User: The target is a gamma-glutamylcyclotransferase from Alphaproteobacteria.

Target sequence: MARSEVGDGLQSAMPSIWQHAHDLEVQYPNHSDWSLSDFALCARSWLQHLWRTHLMTFHYFAYGSNMLPARLINRCRSAKLLGTGIARDFRLDFTKQSKDGSGKAALRAAPGAHVPGVIFEVDLAERSTLDQHEGFGYRREDAFVVEDSVPGSTRMTNTYLATLSDPQVKPFDWYLATVIAGAMFHKMDDAHVAALRGIAFIEDTDKERKTRAAAIAAMYAHGIDDYRTLLEWPR

Starting minibinder: MTREERKERIKRLLIETFEKNEDKLRTPDSFSKIMRKFIKKNLGVPLKDAEEFVYYAYVDDVFREALFEVLDELIEEGKR

Computed backbone of the complex, before any changes:
């Protein structure tokens, strides 16, 4: 549904955008008088016109706690679910180092492996807000290619890649539960859900932590009253 | 490498590309094709068609800034 709407809108506009840009750019007309300056004016005008009329959003690939729609929407009100996606040649771990001492989701290069995730459409006006929430230890990658739900189709996305790692850190209980909740909500493969449930975690002893409270609220919005039931607690 | 160093590298490569292809940069289609080759070669991002190029140029902040700075420089040079 969401992919179809985005694809249809942009695909439907491409012929008329192409024609309009052609008409506007003063007719890339004859070779003897055409300069790089003429090209630059036309190219600039063409891109600005297309962006102004058709592209005011970006696509965001989430593979961690933001896969849960209520969590992302609380951060970025414009977020719309487009569907699931797959990051090829990556594996997932939870070793991104965070200021709170816990591990967060990280994609690691791994030829032949893959990581399922979720593609959202978000207003570009909210991208700086999303950057703020991702924060310390991630960088934004603006051209992260994922497979989308249409066979043979790929989509360029924004995503966040870990810049700081510590193999000793573990995710907090509520953080891992939020990732599991997202995976279950999107009906990801049983193998992926099982792998997530096998991740070692630590119990967050700071019950007043705001990010914990926000995650619990997001899971509650999805009908999960007690996130502890999503986890496999050690004996 | 800093964000500014990455941007300046992209700008230098863009200038080279535009100069080498001046005789071919005549239409939105040729611009798109040349840019898709540039982006694949220098940034490692394969783009299938003009639609993906337009989207990429919109969302990649460093590339967008580099491209528009080069375009603006070329426009200003033409005024002299």
């Amino acid at each position: 549904m969401a992919r179809s709407e985005v694809g249809d809108g942009l695909q439907s506009a491409m012929p008329s955008i192409w024609q309009h840009a052609h008409d506007l750019e003063v007719q890339y007309p004859n070779h003897s008088d055409w300069s790089l300056s003429d090209f630059a004016l036309c190219a600039r005008s063409w891109l600005q016109h297309l962006w102004r009329t058709h592209l005011m959003t970006f696509h965001y690939f989430a593979y961690g706690s933001n896969m849960l729609p209520a969590r992302l929407i609380n951060r970025c009100r414009s977020a719309k679910l487009l569907g699931t996606g797959i990051a090829r040649d990556f594996r997932l771990d939870f070793t991104k180092q965070s200021k709170d001492g816990s591990g967060k989701a990280a994609l690691r290069a791994a030829p032949g492996a893959h990581v399922p995730g979720v593609i959202f459409e978000v207003d570009l006006a909210e991208r700086s807000t999303l950057d703020q929430h991702e924060g310390f230890g991630y960088r934004r990658e603006d051209a992260f290619v994922v497979e989308d739900s249409v066979p043979g189709s790929t989509r360029m996305t924004n995503t966040y890649l870990a810049t700081l790692s510590d193999p000793q850190v573990k995710p907090f209980d509520w953080y891992l539960a939020t990732v599991i909740a997202g995976a279950m909500f999107h009906k990801m493969d049983d193998a992926h859900v099982a792998a997530l449930r096998g991740i070692a975690f630590i119990e967050d002893t700071d019950k007043e932590r705001k990010t914990r409270a926000a995650a619990i609220a997001a899971m509650y919005a999805h009908g999960i009253d007690d996130y502890r039931t999503l986890l496999e607690w050690p004996r | 490498m800093t964000r500014e160093e990455r941007k300046e590298r992209i700008k230098r490569l863009l200038i080279e590309t535009f100069e080498k292809n001046e005789d071919k940069l005549r239409t939105p289609d040729s611009f798109s094709k040349i840019m898709r080759k540039f982006i694949k070669k220098n940034l490692g991002v394969p783009l299938k068609d003009a639609e993906e190029f337009v989207y990429y140029a919109y969302v990649d902040d460093v590339f967008r800034e580099a491209l528009f700075e080069v375009l603006d420089e070329l426009i200003e040079e033409g005024k002299r």

Expert: All structures and binding outcomes here are computed predictions, so experiments might show something different.

User: Claim: the binder mutant Y58N is predicted to bind better than the starting design. Agree or disagree?

Expert: Agree, it is predicted to bind far better, and it becomes the parent. In binder helix 3, tyrosine touches target Trp51, Leu55, Met56 and Leu124 and hydrogen-bonds to the Leu55 backbone. Asparagine keeps only Trp51. Lost contacts do not explain a gain, though the site may prefer a more polar residue.

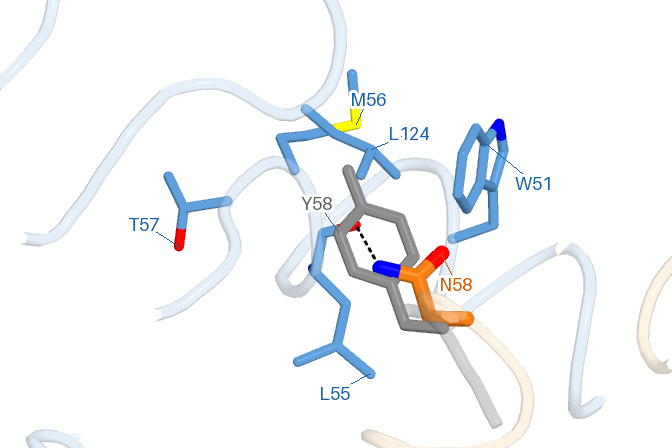
Y58N near target Trp51, Leu55, Met56 and Leu124, with the old side chain gray, the new one orange and target residues blue. Throughout, dashed lines are the polar contacts of just the one model drawn; the text follows the consensus of the predictions, so the two can differ.

User: Is predicted binding diminished in V59L+L71Y?

Expert: Yes, it is predicted to weaken, so the parent stays. Binder residue 59 still meets target Phe58 and Arg127, and residue 71 still lies against target Phe39, Ala40, Ala43 and Arg44. Elsewhere, binder Tyr55 loses target Phe58 and its hydrogen bond to the His59 backbone. That may contribute, but neither substitution can be singled out.

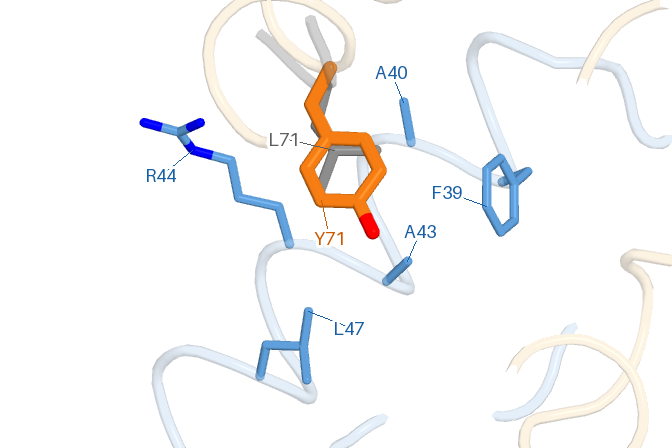
L71Y beside target Phe39, Ala40, Ala43 and Arg44.

User: Does L71F give the target a stronger predicted partner than the parent?

Expert: No, an equivalent one in the predictions, and it is not kept. Phenylalanine in binder helix 4 covers the same target residues as leucine, suggesting that this patch accepts either hydrophobic side chain.

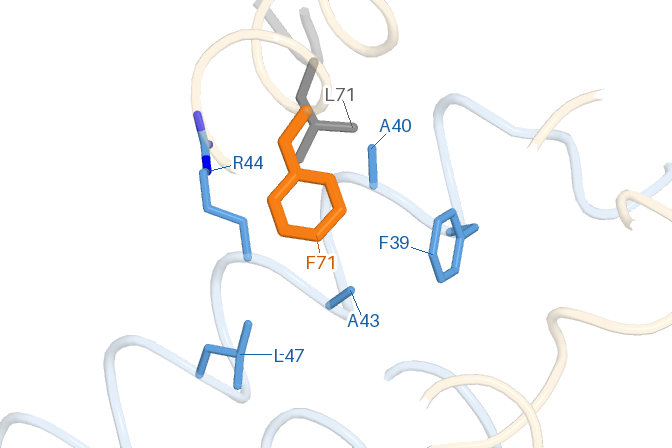
L71F with target Phe39, Ala40, Ala43 and Arg44.

User: In what direction, if any, would P28A+D29N move binding?

Expert: Predicted binding stays about level, and the parent is unchanged. Neither helix 2 position has a steady target contact in the parent. Binder Ala28 now reaches target Ala21 and Trp46, with no evident benefit, while binder Asn29 finds no lasting partner.

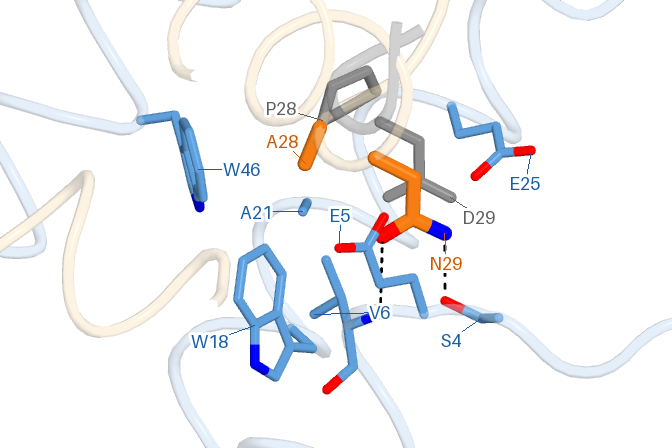
P28A+D29N near target Trp18, Ala21 and Trp46.

User: Claim: I10L+S32V is expected to bind better than the parent. Agree or disagree?

Expert: Agree, the expected binding is better, and both substitutions carry forward. In binder helix 2, Ser32 has no stable contact, whereas valine rests against target Glu5 and Trp46. Binder Asp29 also gains target Ser4 and Glu5, hydrogen-bonding to the latter's backbone. Binder residue 10, in helix 1, engages the target in neither form. Nonpolar packing by valine is a plausible cause, though the two changes are not separated.

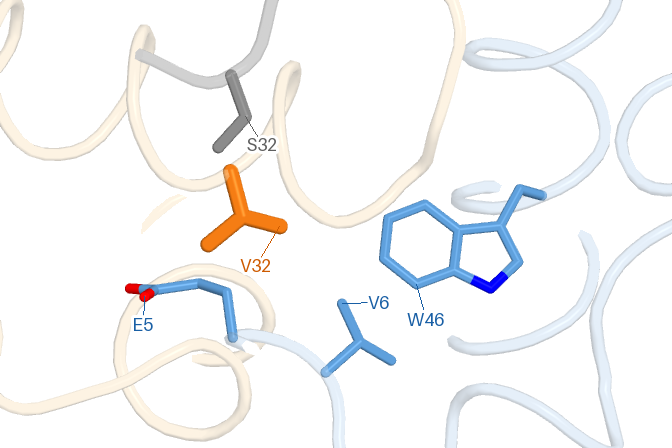
S32V beside target Glu5, Val6 and Trp46.

User: Is predicted binding diminished in R26K+N58R?

Expert: No, it is predicted to be about the same, and the parent stays. Binder Lys26 keeps target Trp34 and turns a contact with Glu25 into a salt bridge. Binder Asn58, which in this parent hydrogen-bonds to the target's Leu55 backbone, gives way to an arginine that bonds to the Thr57 backbone and touches Trp51 and Met56. A long polar residue thus seems acceptable here.

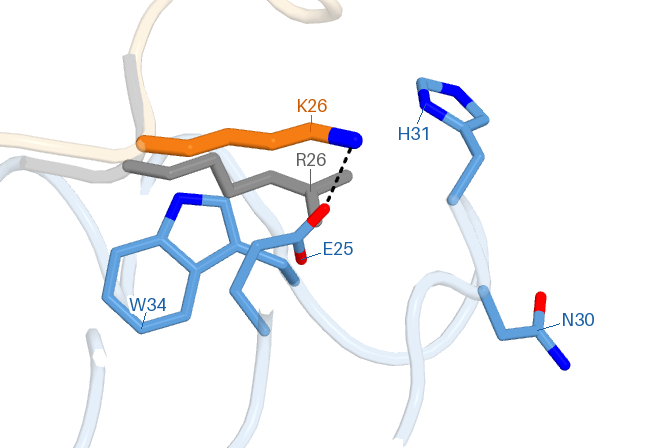
R26K near target Glu25, His31 and Trp34.

User: Does K48R+F53L make a stronger predicted partner?

Expert: No, the prediction is a weaker one, so it is dropped. Binder Arg48 hydrogen-bonds to target Thr154, which lysine only grazes, while binder residue 53 loses its faint contact with target Leu47. Binder Glu52 and Phe68 also lose target Met156 and Gln48, respectively. These mixed changes give no clear cause.

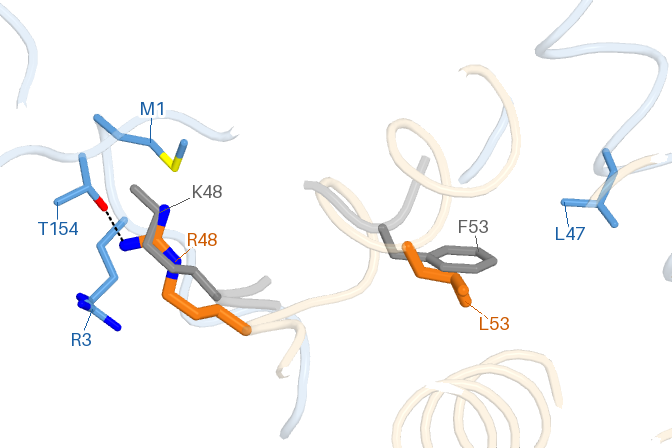
K48R+F53L with target Leu47 and Thr154.

User: Which way, if any, would V54I+D60W move binding?

Expert: Sharply downward in the predictions, and neither is kept. Binder Ile54 trades target Leu55 for Trp46. In the binder loop, Trp60 removes a negative charge near target Asp142 and lies against Asp142, Ala143 and Met156. Meanwhile, binder Asp29 loses target Ser4 and Glu5. The extra bulk may shift how the binder sits.

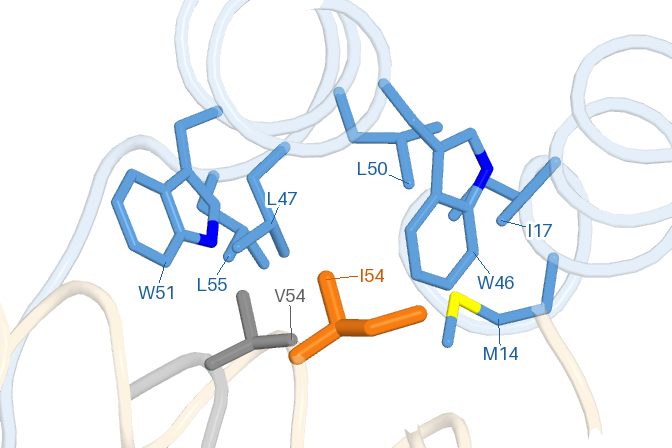
V54I among target Trp46, Leu50, Trp51 and Leu55.

User: Claim: E52D+N58Y is a better predicted binder than the parent. Agree or disagree?

Expert: Disagree; it is predicted to bind far worse and is discarded. The shorter binder Asp52 only brushes target Met156, which glutamate reaches well. Binder Tyr58 touches target Trp51, Leu55 and Leu124 but lacks asparagine's hydrogen bond. The drop fits the earlier advantage of asparagine over tyrosine, though E52D may contribute.

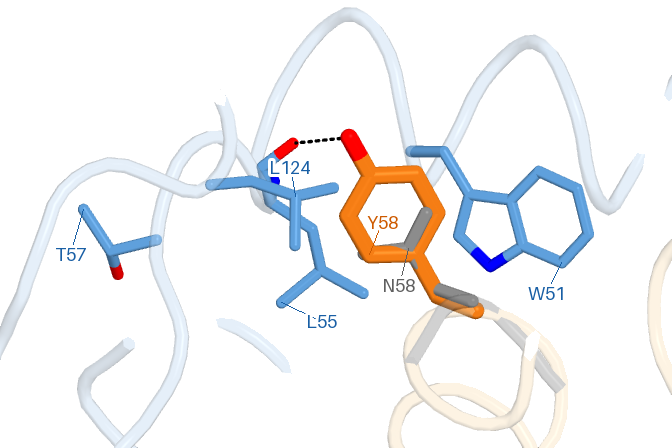
N58Y beside target Trp51, Leu55 and Leu124.

User: Is computed binding diminished in A50M+N58I?

Expert: Yes, computed binding is greatly diminished, so the parent stays. Binder residue 50 exchanges target Val6 for Leu10 and Trp46. Binder Ile58 keeps target Trp51, but its side chain cannot hydrogen-bond to the Leu55 backbone. This again suggests that position 58 favors polarity, although the larger methionine could also be responsible.

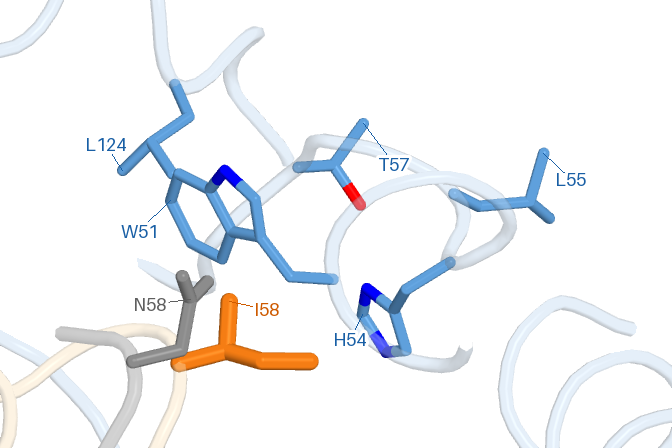
N58I near target Trp51, Leu55 and Thr57.

User: Does L25M+V59N give the target a stronger predicted partner?

Expert: No, a far weaker one by prediction, and it is set aside. In the parent, binder Leu25 touches target Phe39, and the backbones of binder Leu25 and Val59 hydrogen-bond to target Trp34 and Arg127, respectively. The mutant cannot be placed reliably on the target, so its contacts offer no explanation.

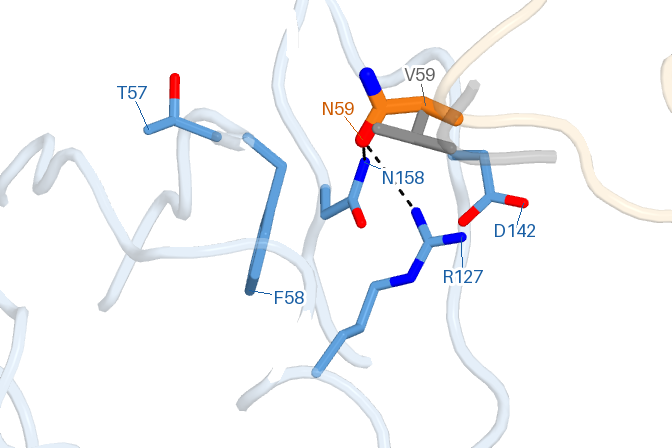
V59N with target Phe58, Arg127 and Asp142.

User: In what direction, if any, would D60N+L71F move binding?

Expert: Upward, by prediction, and this becomes the parent. Binder Asp60 sits near the like-charged target Asp142, whereas neutral Asn60 hydrogen-bonds to it. Binder Phe71 keeps leucine's contacts. Since L71F alone is neutral in an earlier parent, relief of charge repulsion is the likelier cause. Binder Asp61 also gains a salt bridge to target Arg127, but that appears in poorer mutants too.

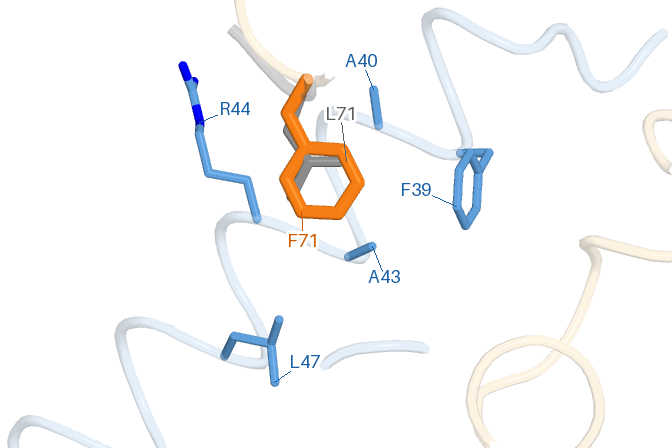
L71F against target Phe39, Ala40, Ala43 and Arg44.

User: Claim: R26K alone is predicted to improve on the parent. Agree or disagree?

Expert: Disagree; predicted binding is about equal, so the binder keeps Arg26. Both long, positive side chains reach from this loop to target Trp34, which may make them interchangeable.

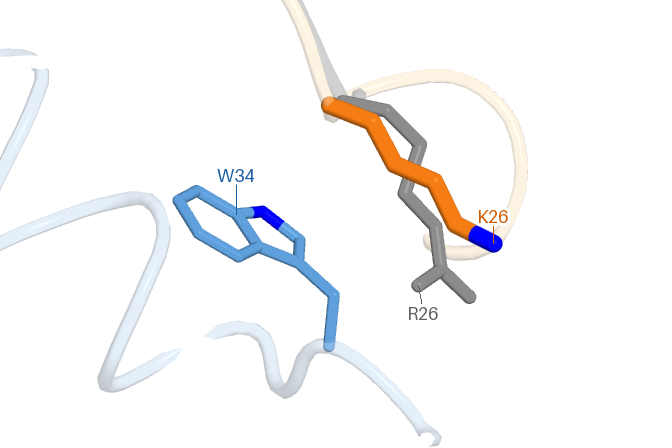
R26K beside target Trp34.

User: Is predicted binding diminished in L47M?

Expert: No, it is predicted to hold about steady, and the parent stays. Binder Leu47 touches target Met156, while methionine makes no consistent contact. Binder Phe31 and Val59 gain target Trp18 and Leu124, respectively, so the loop contact may be dispensable or compensated.

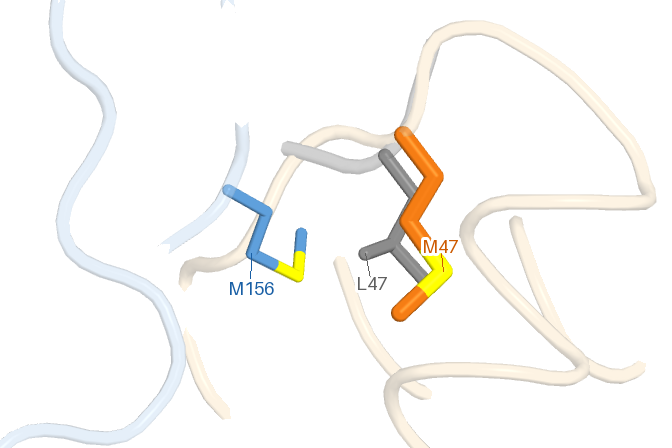
L47M near target Met156.

User: Does L47W+L74N make a stronger predicted partner?

Expert: No, it is modelled as much weaker and is not kept. Binder Trp47 only skims target Met156. In binder helix 4, Leu74 covers target Leu36 and Ala40, but asparagine retains only Leu36. Because L47M gives up its contact harmlessly, a polar residue on this nonpolar patch is a reasonable suspect, though tryptophan's bulk may matter too.

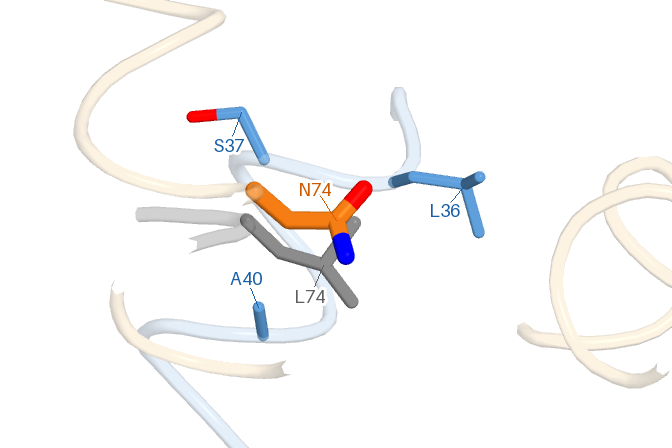
L74N with target Leu36, Ser37 and Ala40.

User: Which way, if any, would F18N+F31M move binding?

Expert: Steeply downward in the predictions, so both phenylalanines stay. Binder Phe31 spans target Phe39, Ala43, Trp46 and Leu47, while methionine keeps only Phe39. In helix 1, binder residue 18 slips from target Phe39 to Leu36, and binder Leu25 loses target Trp34 and Phe39. The rings probably seat this region together.

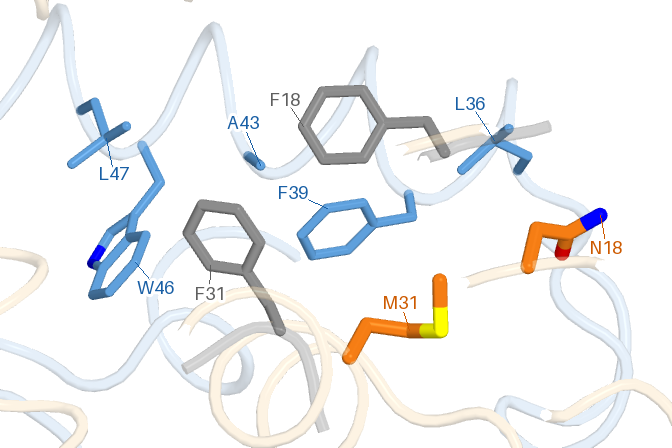
F18N+F31M among target Leu36, Phe39, Ala43, Trp46 and Leu47.

User: Claim: Y55M+F68L is expected to bind better than the parent. Agree or disagree?

Expert: Disagree; expected binding is far worse, and the parent stays. Binder Tyr55 touches target Phe58 and Met156 and hydrogen-bonds to the His59 backbone, whereas methionine meets only target Leu55. Binder Phe68 covers target Arg44, Leu47, Gln48 and Trp51, and leucine keeps only Trp51. Lost aromatic surface is a likely cause, with each position's share unknown.

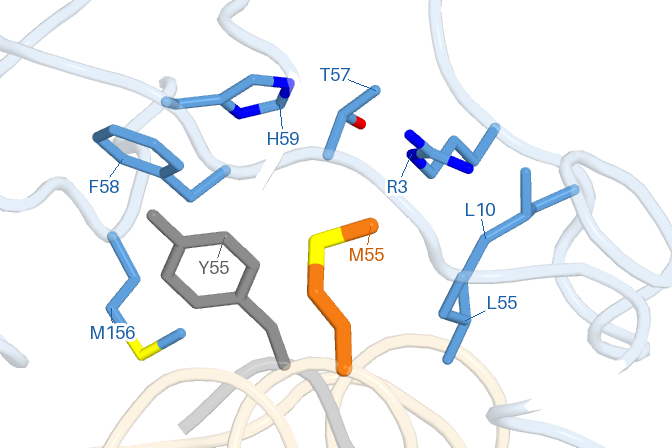
Y55M near target Leu55, Phe58, His59 and Met156.

User: Which design is best overall?

Expert: The one carrying I10L+S32V+Y58N+D60N+L71F, which has a confidently modelled interface and is predicted to bind far better than the start.

Its sequence: MTREERKERLKRLLIETFEKNEDKLRTPDSFVKIMRKFIKKNLGVPLKDAEEFVYYANVNDVFREALFEVFDELIEEGKR

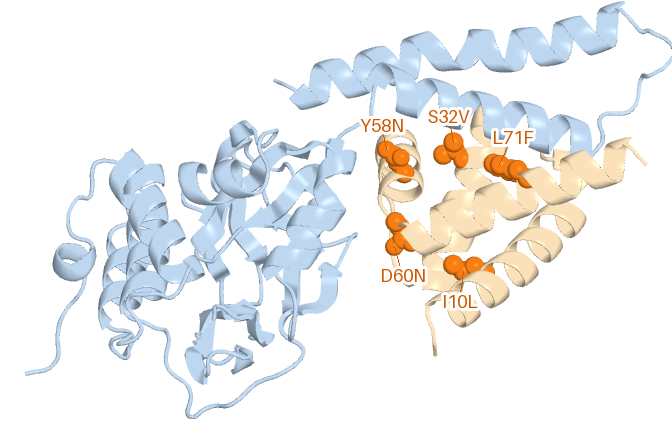
The final complex, with the target pale blue, the binder pale orange and side chains that differ from the start as orange spheres.

User: What does this target want from a binder?

Expert: The predictions favor hydrophobic coverage of the target helix from Leu36 to Trp51. Binder Phe18, Phe31 and Phe68 supply rings, joined by Leu74, leucine or phenylalanine at 71, and probably valine at 32. Binder Tyr55 adds packing and a hydrogen bond on the neighboring target strands.

They also favor polar side chains at two binder positions: asparagine at 58, where arginine seems tolerated, and neutral asparagine at 60, facing target Asp142. Binder position 26 accepts arginine or lysine, and 47 leucine or methionine.

The predictions argue against tyrosine at binder position 58. Less certainly, because the substitutions come in pairs, they argue against isoleucine there, negative charge at 60, added bulk at 54 and 60, a polar residue at 74, replacing Leu25 or Val59, and removing the rings at 18, 31, 55 and 68.